# A nanobody against a lipocalin-like protein from Lentilactobacillus

The surface covered by this nanobody consisted mainly of strands and adjoining loops, where aromatic and aliphatic side chains lay among serines and aspartates. It belonged to the target, a lipocalin-like domain-containing protein from Lentilactobacillus. All structures and binding changes described here were computed, and none was measured.

Target sequence: MKKWKLLLGMIALSLGLVFTFNNSTNVNAASWHRGTPIALRGHWKQKTYISDGNSKTVYYNKISITQKMVEADYFGSMPDEFTHIRWRKLNHNTYLLHARRFIDGYNHKIHKLTIRRTSRNRMYLHLDGHSYLSNRHKEFIKY

Starting binder: EVQLVESGGGVVQPGGSLRLSCVASRISISNNVMAWYRQTPGNQRDWLATILPRGTAYYADSVKGRFTVSRDNAKNTVYLQMNSLRPEDTALYYCRDEYNNYWGQGTLVTVSS

In silico complex, binder last:
């Protein structure tokens, strides 16, 4: 009952998820689009609170989505830039973007932005499976 | 026209100190989150320090303990005190108003070995 049996169990679970995904036949690699979805383009903000002595200061994390770029301007970092974007729709309100990201130092690997629009002016972002820019999974509001 | 103007850059030996100033005009920055960045040729701007309206400061790990950000709201000014300077601190230094997205033109710091 060594580590390799646990690893095989994890692989089987991953394969099970792949089989579930294969039941969705309406989306394929031929449906990838260059750039960003038109419906998502604009300016988005997320309200956050930063400790400031015995009080809190309101700070807005901001995302700008243009034809070629997703740019995040957030507390305590340089603007985060995603370029070389291809996207497809996963369902009626969810978009998958493949992009290259600039962080401290240059990084060429492909990142996955999953964007779920909960309404015309509200969205969630996940980066590589995790809530982006906040541990609290807060929505961005279009402005 | 709103302006942020950085000054105090220059040439300094390793281990030396400089104090940068960022003076704002045509806006009040007293209620604004202000920050310092630097840029070397061919690279993105690196965040260094942020100072909140009430004076709380946050630092990048690369400068923590060596750099101190402060503000004087009466002079509409933000400062960056840089101590124990290293050759890798050589860069163009920018002040930013994080609320309004205004950038200064930058002041050059050169740390020569």
């Amino acid at each position: 009952m060594k580590k390799w049996k646990l690893l095989l169990g994890m692989i089987a679970l991953s394969l099970g998820l792949v089989f579930t995904f294969n039941n969705s036949t309406n989306v394929n690699a031929a449906s990838w689009h260059r750039g960003t979805p038109i419906a998502l383009r604009g300016h988005w903000k997320q309200k956050t609170y930063i400790s400031d002595g015995n009080s809190k200061t309101v700070y807005y994390n901001k995302i700008s989505i243009t034809q070629k770029m997703v740019e995040a301007d957030y507390f305590g970092s340089m603007p985060d830039e995603f370029t070389h974007i291809r996207w497809r729709k996963l369902n009626h309100n969810t978009y998958l973007l493949h992009a290259r990201r600039f962080i401290d130092g240059y990084n060429h690997k492909i990142h996955k932005l999953t964007i779920r629009r909960t309404s015309r002016n509200r969205m969630y972002l996940h980066l590589d499976g995790h809530s982006y820019l906040s541990n609290r999974h807060k929505e961005f509001i279009k402005y | 026209e709103v302006q942020l103007v950085e000054s105090g850059g220059g040439v300094v030996q390793p281990g030396g100190s400089l104090r940068l100033s960022c003076v704002a005009s045509r806006i009040s920055i007293s209620n604004n989150v202000m920050a310092w960045y630097r840029q070397t040729p061919g690279n993105q701007r690196d965040w260094l320090a942020t100072i909140l309206p009430r004076g709380t400061a946050y630092y990048a790990d690369s400068v923590k303990g060596r750099f101190t950000v402060s503000r004087d709201n009466a002079k509409n000014t933000v400062y960056l005190q840089m101590n124990s300077l290293r050759p890798e601190d050589t860069a163009l230094y920018y002040c930013r108003d994080e609320y309004n997205n205004y950038w200064g033109q930058g002041t050059l710091v050169t740390v020569s070995s």

Numbering runs sequentially along each chain and follows no antibody scheme. In the starting model, the binder's second complementarity-determining region (CDR2) lay against the target from Ile50 to Thr57 and at Phe75. CDR3 reached target Val58, Tyr59 and Asp73, CDR1 also touched that tyrosine, and the framework covered target Gly76 to Met78 and Phe102. Each trial altered the best design so far, called the template.

## The CDRs along the target's strands

In trial 1, swapping arginine 54 to glycine and tyrosine 99 to serine was expected to weaken binding. Binder Arg54 had rested against target Asp52 and Ser55, with a backbone hydrogen bond to the aspartate, while binder Tyr99 had bonded to the backbone of target Val58. The variant could not be placed reliably. Either smaller residue may have given up useful contact, and neither was kept.

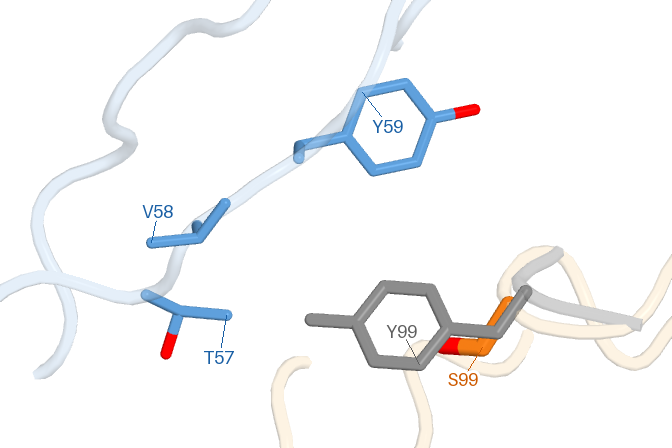
Tyrosine 99 to serine, overlaid on the template's pose, with the old side chain gray, the new one orange and target Thr57, Val58 and Tyr59 blue. Only one of the repeated predictions is pictured each time, with dashes for its possible hydrogen bonds; the text goes by what most predictions agree on, which may be fewer bonds.

For trial 2, threonine 56 to asparagine with tyrosine 99 to glutamine, the predicted verdict was worse binding. Binder Thr56 had hydrogen-bonded to target Asp52 and the backbone of target Gly53. No dependable pose emerged, but the new amides may have lacked the geometry to reproduce the bonds of the hydroxyl groups they replaced. The template stayed unchanged.

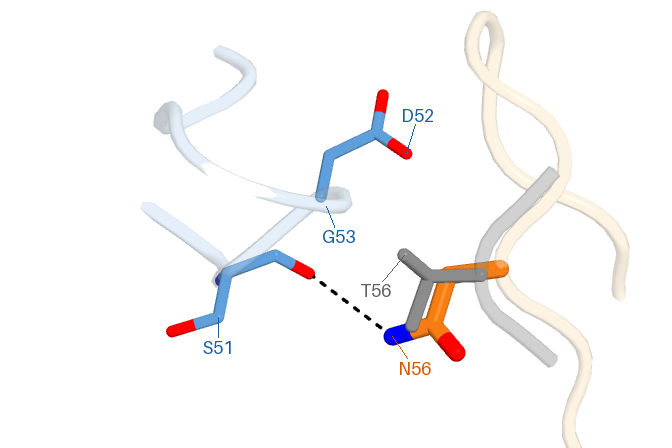
Threonine 56 to asparagine, beside target Ser51, Asp52 and Gly53.

Trial 3 evaluated asparagine 32 to serine, and this binder was predicted to bind more strongly than the template. Neither residue at this CDR1 position held a lasting contact with the target, so the contacts did not explain the gain. The variant became the template.

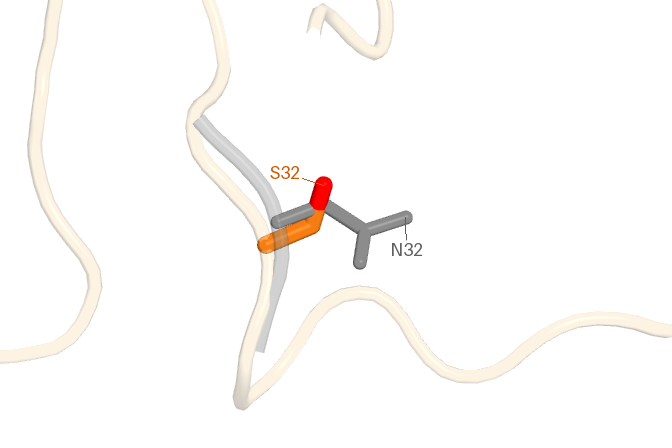
Asparagine 32 to serine, with no target residue near enough to draw.

With proline 53 to glycine in trial 4, the modelled binder bound the target far less readily. Binder Pro53 had leaned on target Thr57, and the variant had no clear placement. Proline restricts the backbone whereas glycine frees it, so the swap may have cost both packing and the shape of CDR2. Proline was retained.

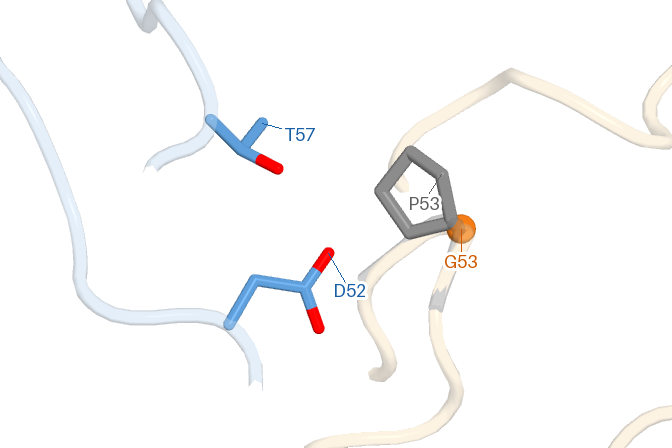
Proline 53 to glycine, overlaid on the template's pose near target Asp52 and Thr57.

In trial 5, glutamate 98 to aspartate with asparagine 101 to serine was expected to improve binding. Binder Glu98 had packed against and hydrogen-bonded to target Tyr59, but had also held its negative charge near target Asp73. The shorter Asp98 only grazed the tyrosine, and binder Ser101 brushed target Asp73, where the asparagine had made no stable contact.

Relief of charge repulsion plausibly outweighed the lost hydrogen bond, although neither swap was tested alone. In the binder's framework, Arg45 also gained contact with target Met78, and Trp103 with target Pro79. Both swaps entered the template.

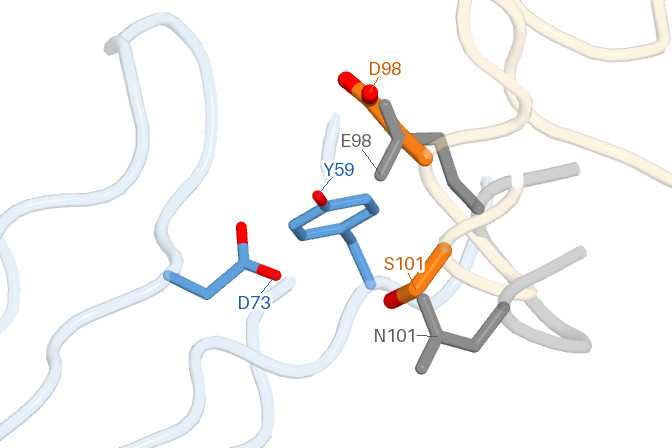
Glutamate 98 to aspartate and asparagine 101 to serine, with target Tyr59 and Asp73.

The computed verdict on trial 6, asparagine 31 to threonine with alanine 57 to proline, was greatly improved binding. Neither position touched the target consistently before or after, although binder Arg45 gained a hydrogen bond to the backbone of target Phe102. Proline might have stiffened CDR2 between the contacting binder residues Thr56 and Tyr58, but the CDR1 swap could equally have contributed. Both were carried forward.

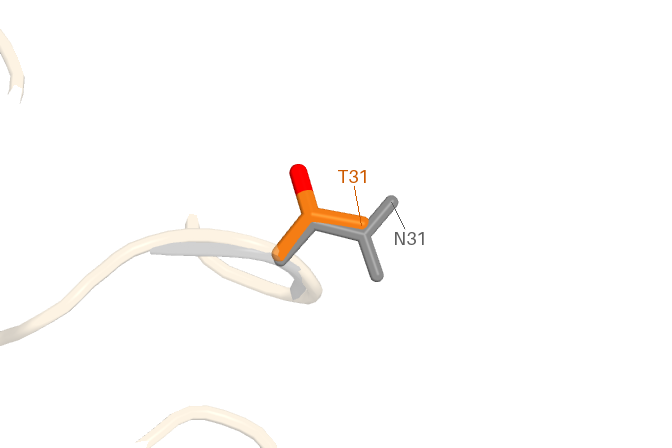
Asparagine 31 to threonine, with the earlier binder overlaid on the new pose and no target residue near enough to draw.

## CDR2 against target Ile50, Thr57 and Phe75

Trial 7 tested arginine 54 to histidine with tyrosine 58 to tryptophan, giving much weaker predicted binding than the template. Binder His54 only skimmed target Asp52 and Ser55, without arginine's backbone hydrogen bond. Binder Tyr58 had lain against target Ile50 and Phe75 and bonded to the backbone of target Ser51; tryptophan kept only the phenylalanine contact, perhaps because it is bulkier and lacks the hydroxyl. Binder Arg45 also lost its bond to target Phe102, and the swaps were dropped.

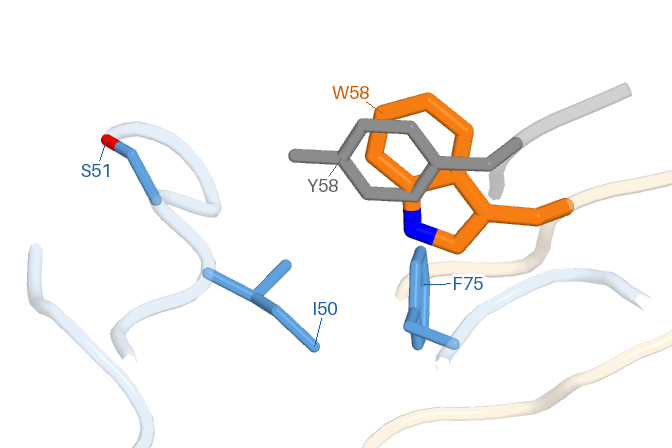
Tyrosine 58 to tryptophan, with target Ile50, Ser51 and Phe75.

After leucine 52 to isoleucine and arginine 54 to glycine in trial 8, the binder was predicted to engage the target far less readily. Binder Leu52 had nestled against target Ile50, Asp52 and Phe75. The variant's pose was uncertain, but branching nearer the backbone may have spoiled that fit, or glycine may have sacrificed arginine's packing. Neither swap was kept.

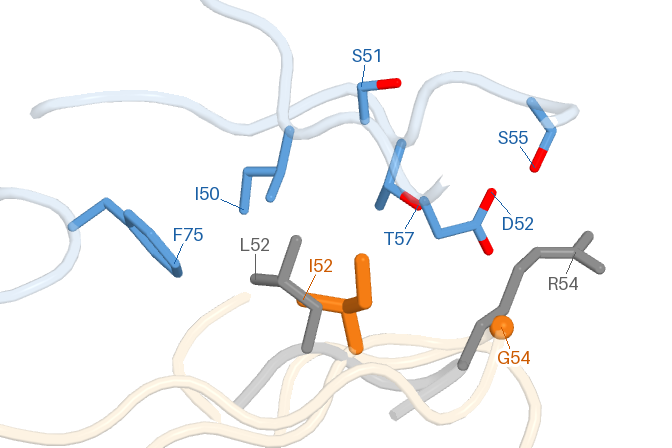
Leucine 52 to isoleucine and arginine 54 to glycine, with target Ile50, Ser51, Asp52, Ser55, Thr57 and Phe75.

In trial 9, proline 53 to glutamine was expected to weaken binding greatly. Glutamine made only glancing contact with target Asp52 and Thr57. Farther away, binder Tyr37 lost its packing against target Pro79, and binder Arg45 lost its packing and hydrogen bond with target Phe102. Together with the glycine result, this suggested that proline's compact ring helped seat the whole binder. The template stood.

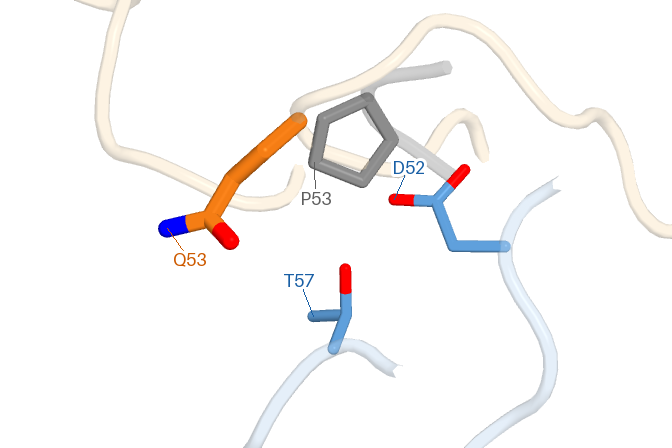
Proline 53 to glutamine, beside target Asp52 and Thr57.

## CDR2 and CDR3 around target Asp52, Tyr59 and Asp73

For trial 10, tyrosine 58 to leucine with aspartate 98 to phenylalanine, the predicted verdict was far worse binding. Leucine could not supply tyrosine's hydrogen bond to target Ser51, and phenylalanine may have crowded the place where binder Asp98 by now sat against target Tyr59. No trustworthy pose distinguished these explanations, and both swaps were discarded.

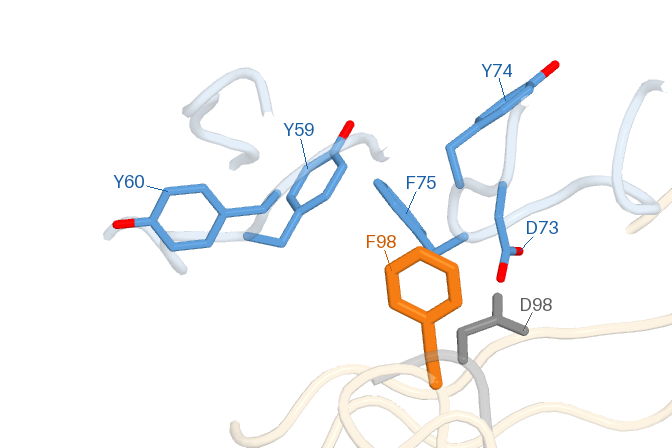
Aspartate 98 to phenylalanine, with target Tyr59, Tyr60, Asp73, Tyr74 and Phe75.

Trial 11 evaluated glycine 55 to arginine with arginine 96 to methionine, and computed binding fell far below the template's. Binder Gly55 had lightly touched target Asp52, while binder Arg96 had formed a salt bridge with target Asp73. The variant could not be positioned with confidence and was set aside. Neutral methionine could not preserve the bridge, and a large residue at position 55 may have strained the loop.

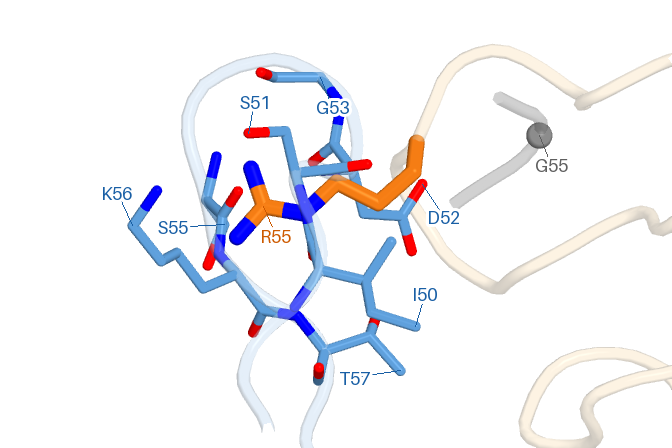
Glycine 55 to arginine, overlaid on the template's pose near target Ile50 to Gly53 and Ser55 to Thr57.

With proline 53 to serine and arginine 96 to glutamate in trial 12, the modelled binder bound much less readily. The swaps removed the ring that had met target Thr57 and gave the partner of target Asp73 a negative charge. Loop flexibility and repulsion were both plausible causes, though no reliable pose confirmed either. The template was retained.

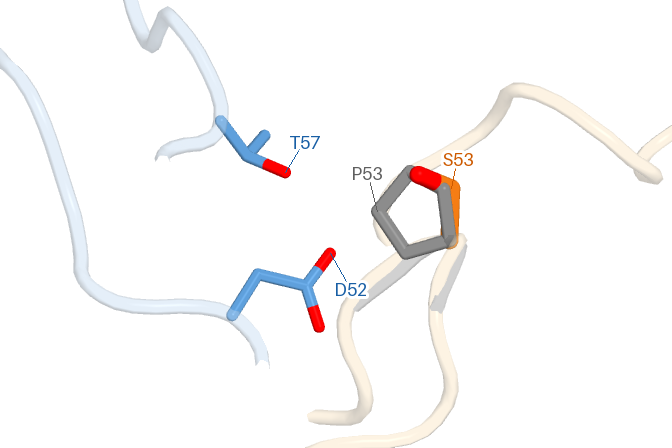
Proline 53 to serine, overlaid on the template's pose beside target Asp52 and Thr57.

In trial 13, threonine 56 to glutamine with tyrosine 58 to valine was expected to weaken binding sharply. The original residues had together hydrogen-bonded along target Ser51, Asp52 and Gly53. Glutamine may have been too long for this arrangement and valine too short to reach target Ile50 and Phe75, but the pose was unresolved. Neither was adopted.

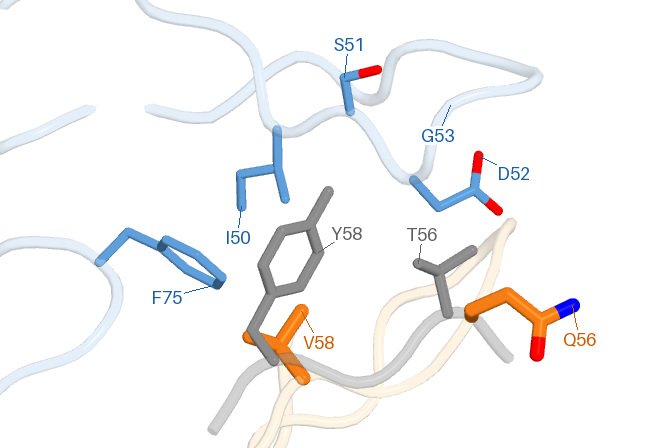
Threonine 56 to glutamine and tyrosine 58 to valine, with target Ile50 to Gly53 and Phe75.

The computed verdict on trial 14, proline 53 to histidine with threonine 56 to phenylalanine, was much poorer binding. Aromatic rings replaced compact residues that had fitted against target Thr57 and Asp52, and threonine's hydroxyl was lost. Without a convincing pose, crowding could only be inferred. The template stayed as it was.

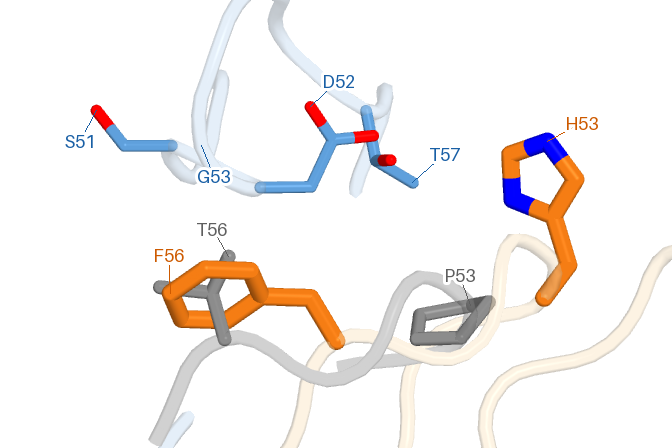
Threonine 56 to phenylalanine and proline 53 to histidine, with target Ser51, Asp52, Gly53 and Thr57.

Trial 15 tested threonine 56 to asparagine with aspartate 98 to leucine, and this binder was predicted to bind far more weakly than the template. Binder Asn56 kept the backbone hydrogen bond to target Asp52 but traded threonine's other bonds for one to the backbone of target Ser51. Binder Leu98 still lay against target Tyr59. Elsewhere, binder Gly55 gained a backbone bond to target Asp52, while binder Trp103 lost contact with target Met78. The new contacts apparently did not compensate, and neither swap was kept.

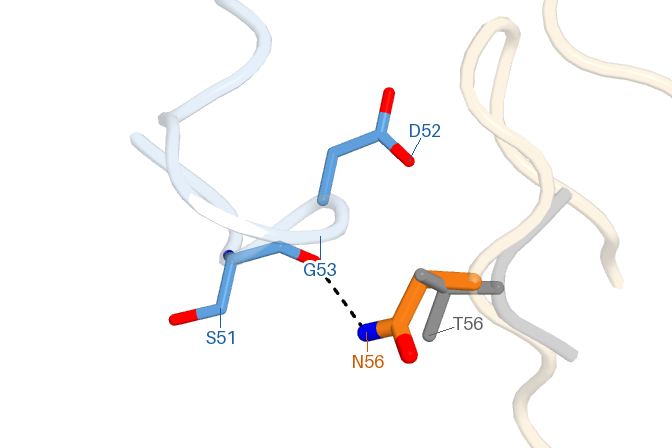
Threonine 56 to asparagine, shown with target Ser51, Asp52 and Gly53.

## The whole interface

The best design was the template made in trial 6. It carried asparagine 31 to threonine, asparagine 32 to serine, alanine 57 to proline, glutamate 98 to aspartate and asparagine 101 to serine. Its predicted binding was far better than the starting binder's, and its interface was modelled with moderate confidence.

Final binder: EVQLVESGGGVVQPGGSLRLSCVASRISISTSVMAWYRQTPGNQRDWLATILPRGTPYYADSVKGRFTVSRDNAKNTVYLQMNSLRPEDTALYYCRDDYNSYWGQGTLVTVSS

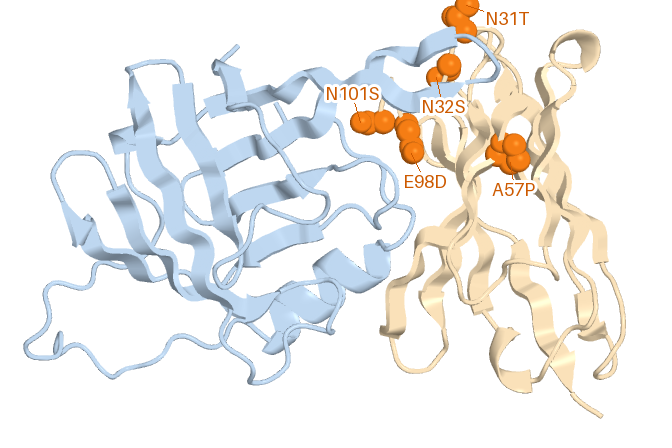
The final complex, with the target pale blue, the binder pale orange and side chains that differ from the start as orange spheres.

The predictions favored preserving the contact face of the binder's CDR2: leucine at 52 and tyrosine at 58 against target Ile50 and Phe75, proline at 53 against target Thr57, and arginine at 54 and a small hydroxyl-bearing threonine at 56 beside target Asp52. Of these, only proline was tested by single swaps. In CDR3, they favored a positive arginine at 96 opposite target Asp73, with a short aspartate at 98 and tyrosine at 99 beside target Tyr59. The binder's Val33 and framework Tyr37, Arg45, Trp47 and Trp103 supplied further contact but were never varied.

Changes to avoid, on the same computed evidence, were replacing binder Pro53 and, less certainly, resizing the other CDR2 contacts, removing the positive charge at 96 or putting a large hydrophobic residue at 98. The favored designs kept like charge away from target Asp73 and placed compact residues beside the binder's main contacts: threonine at 31, serine at 32 and 101, and proline at 57.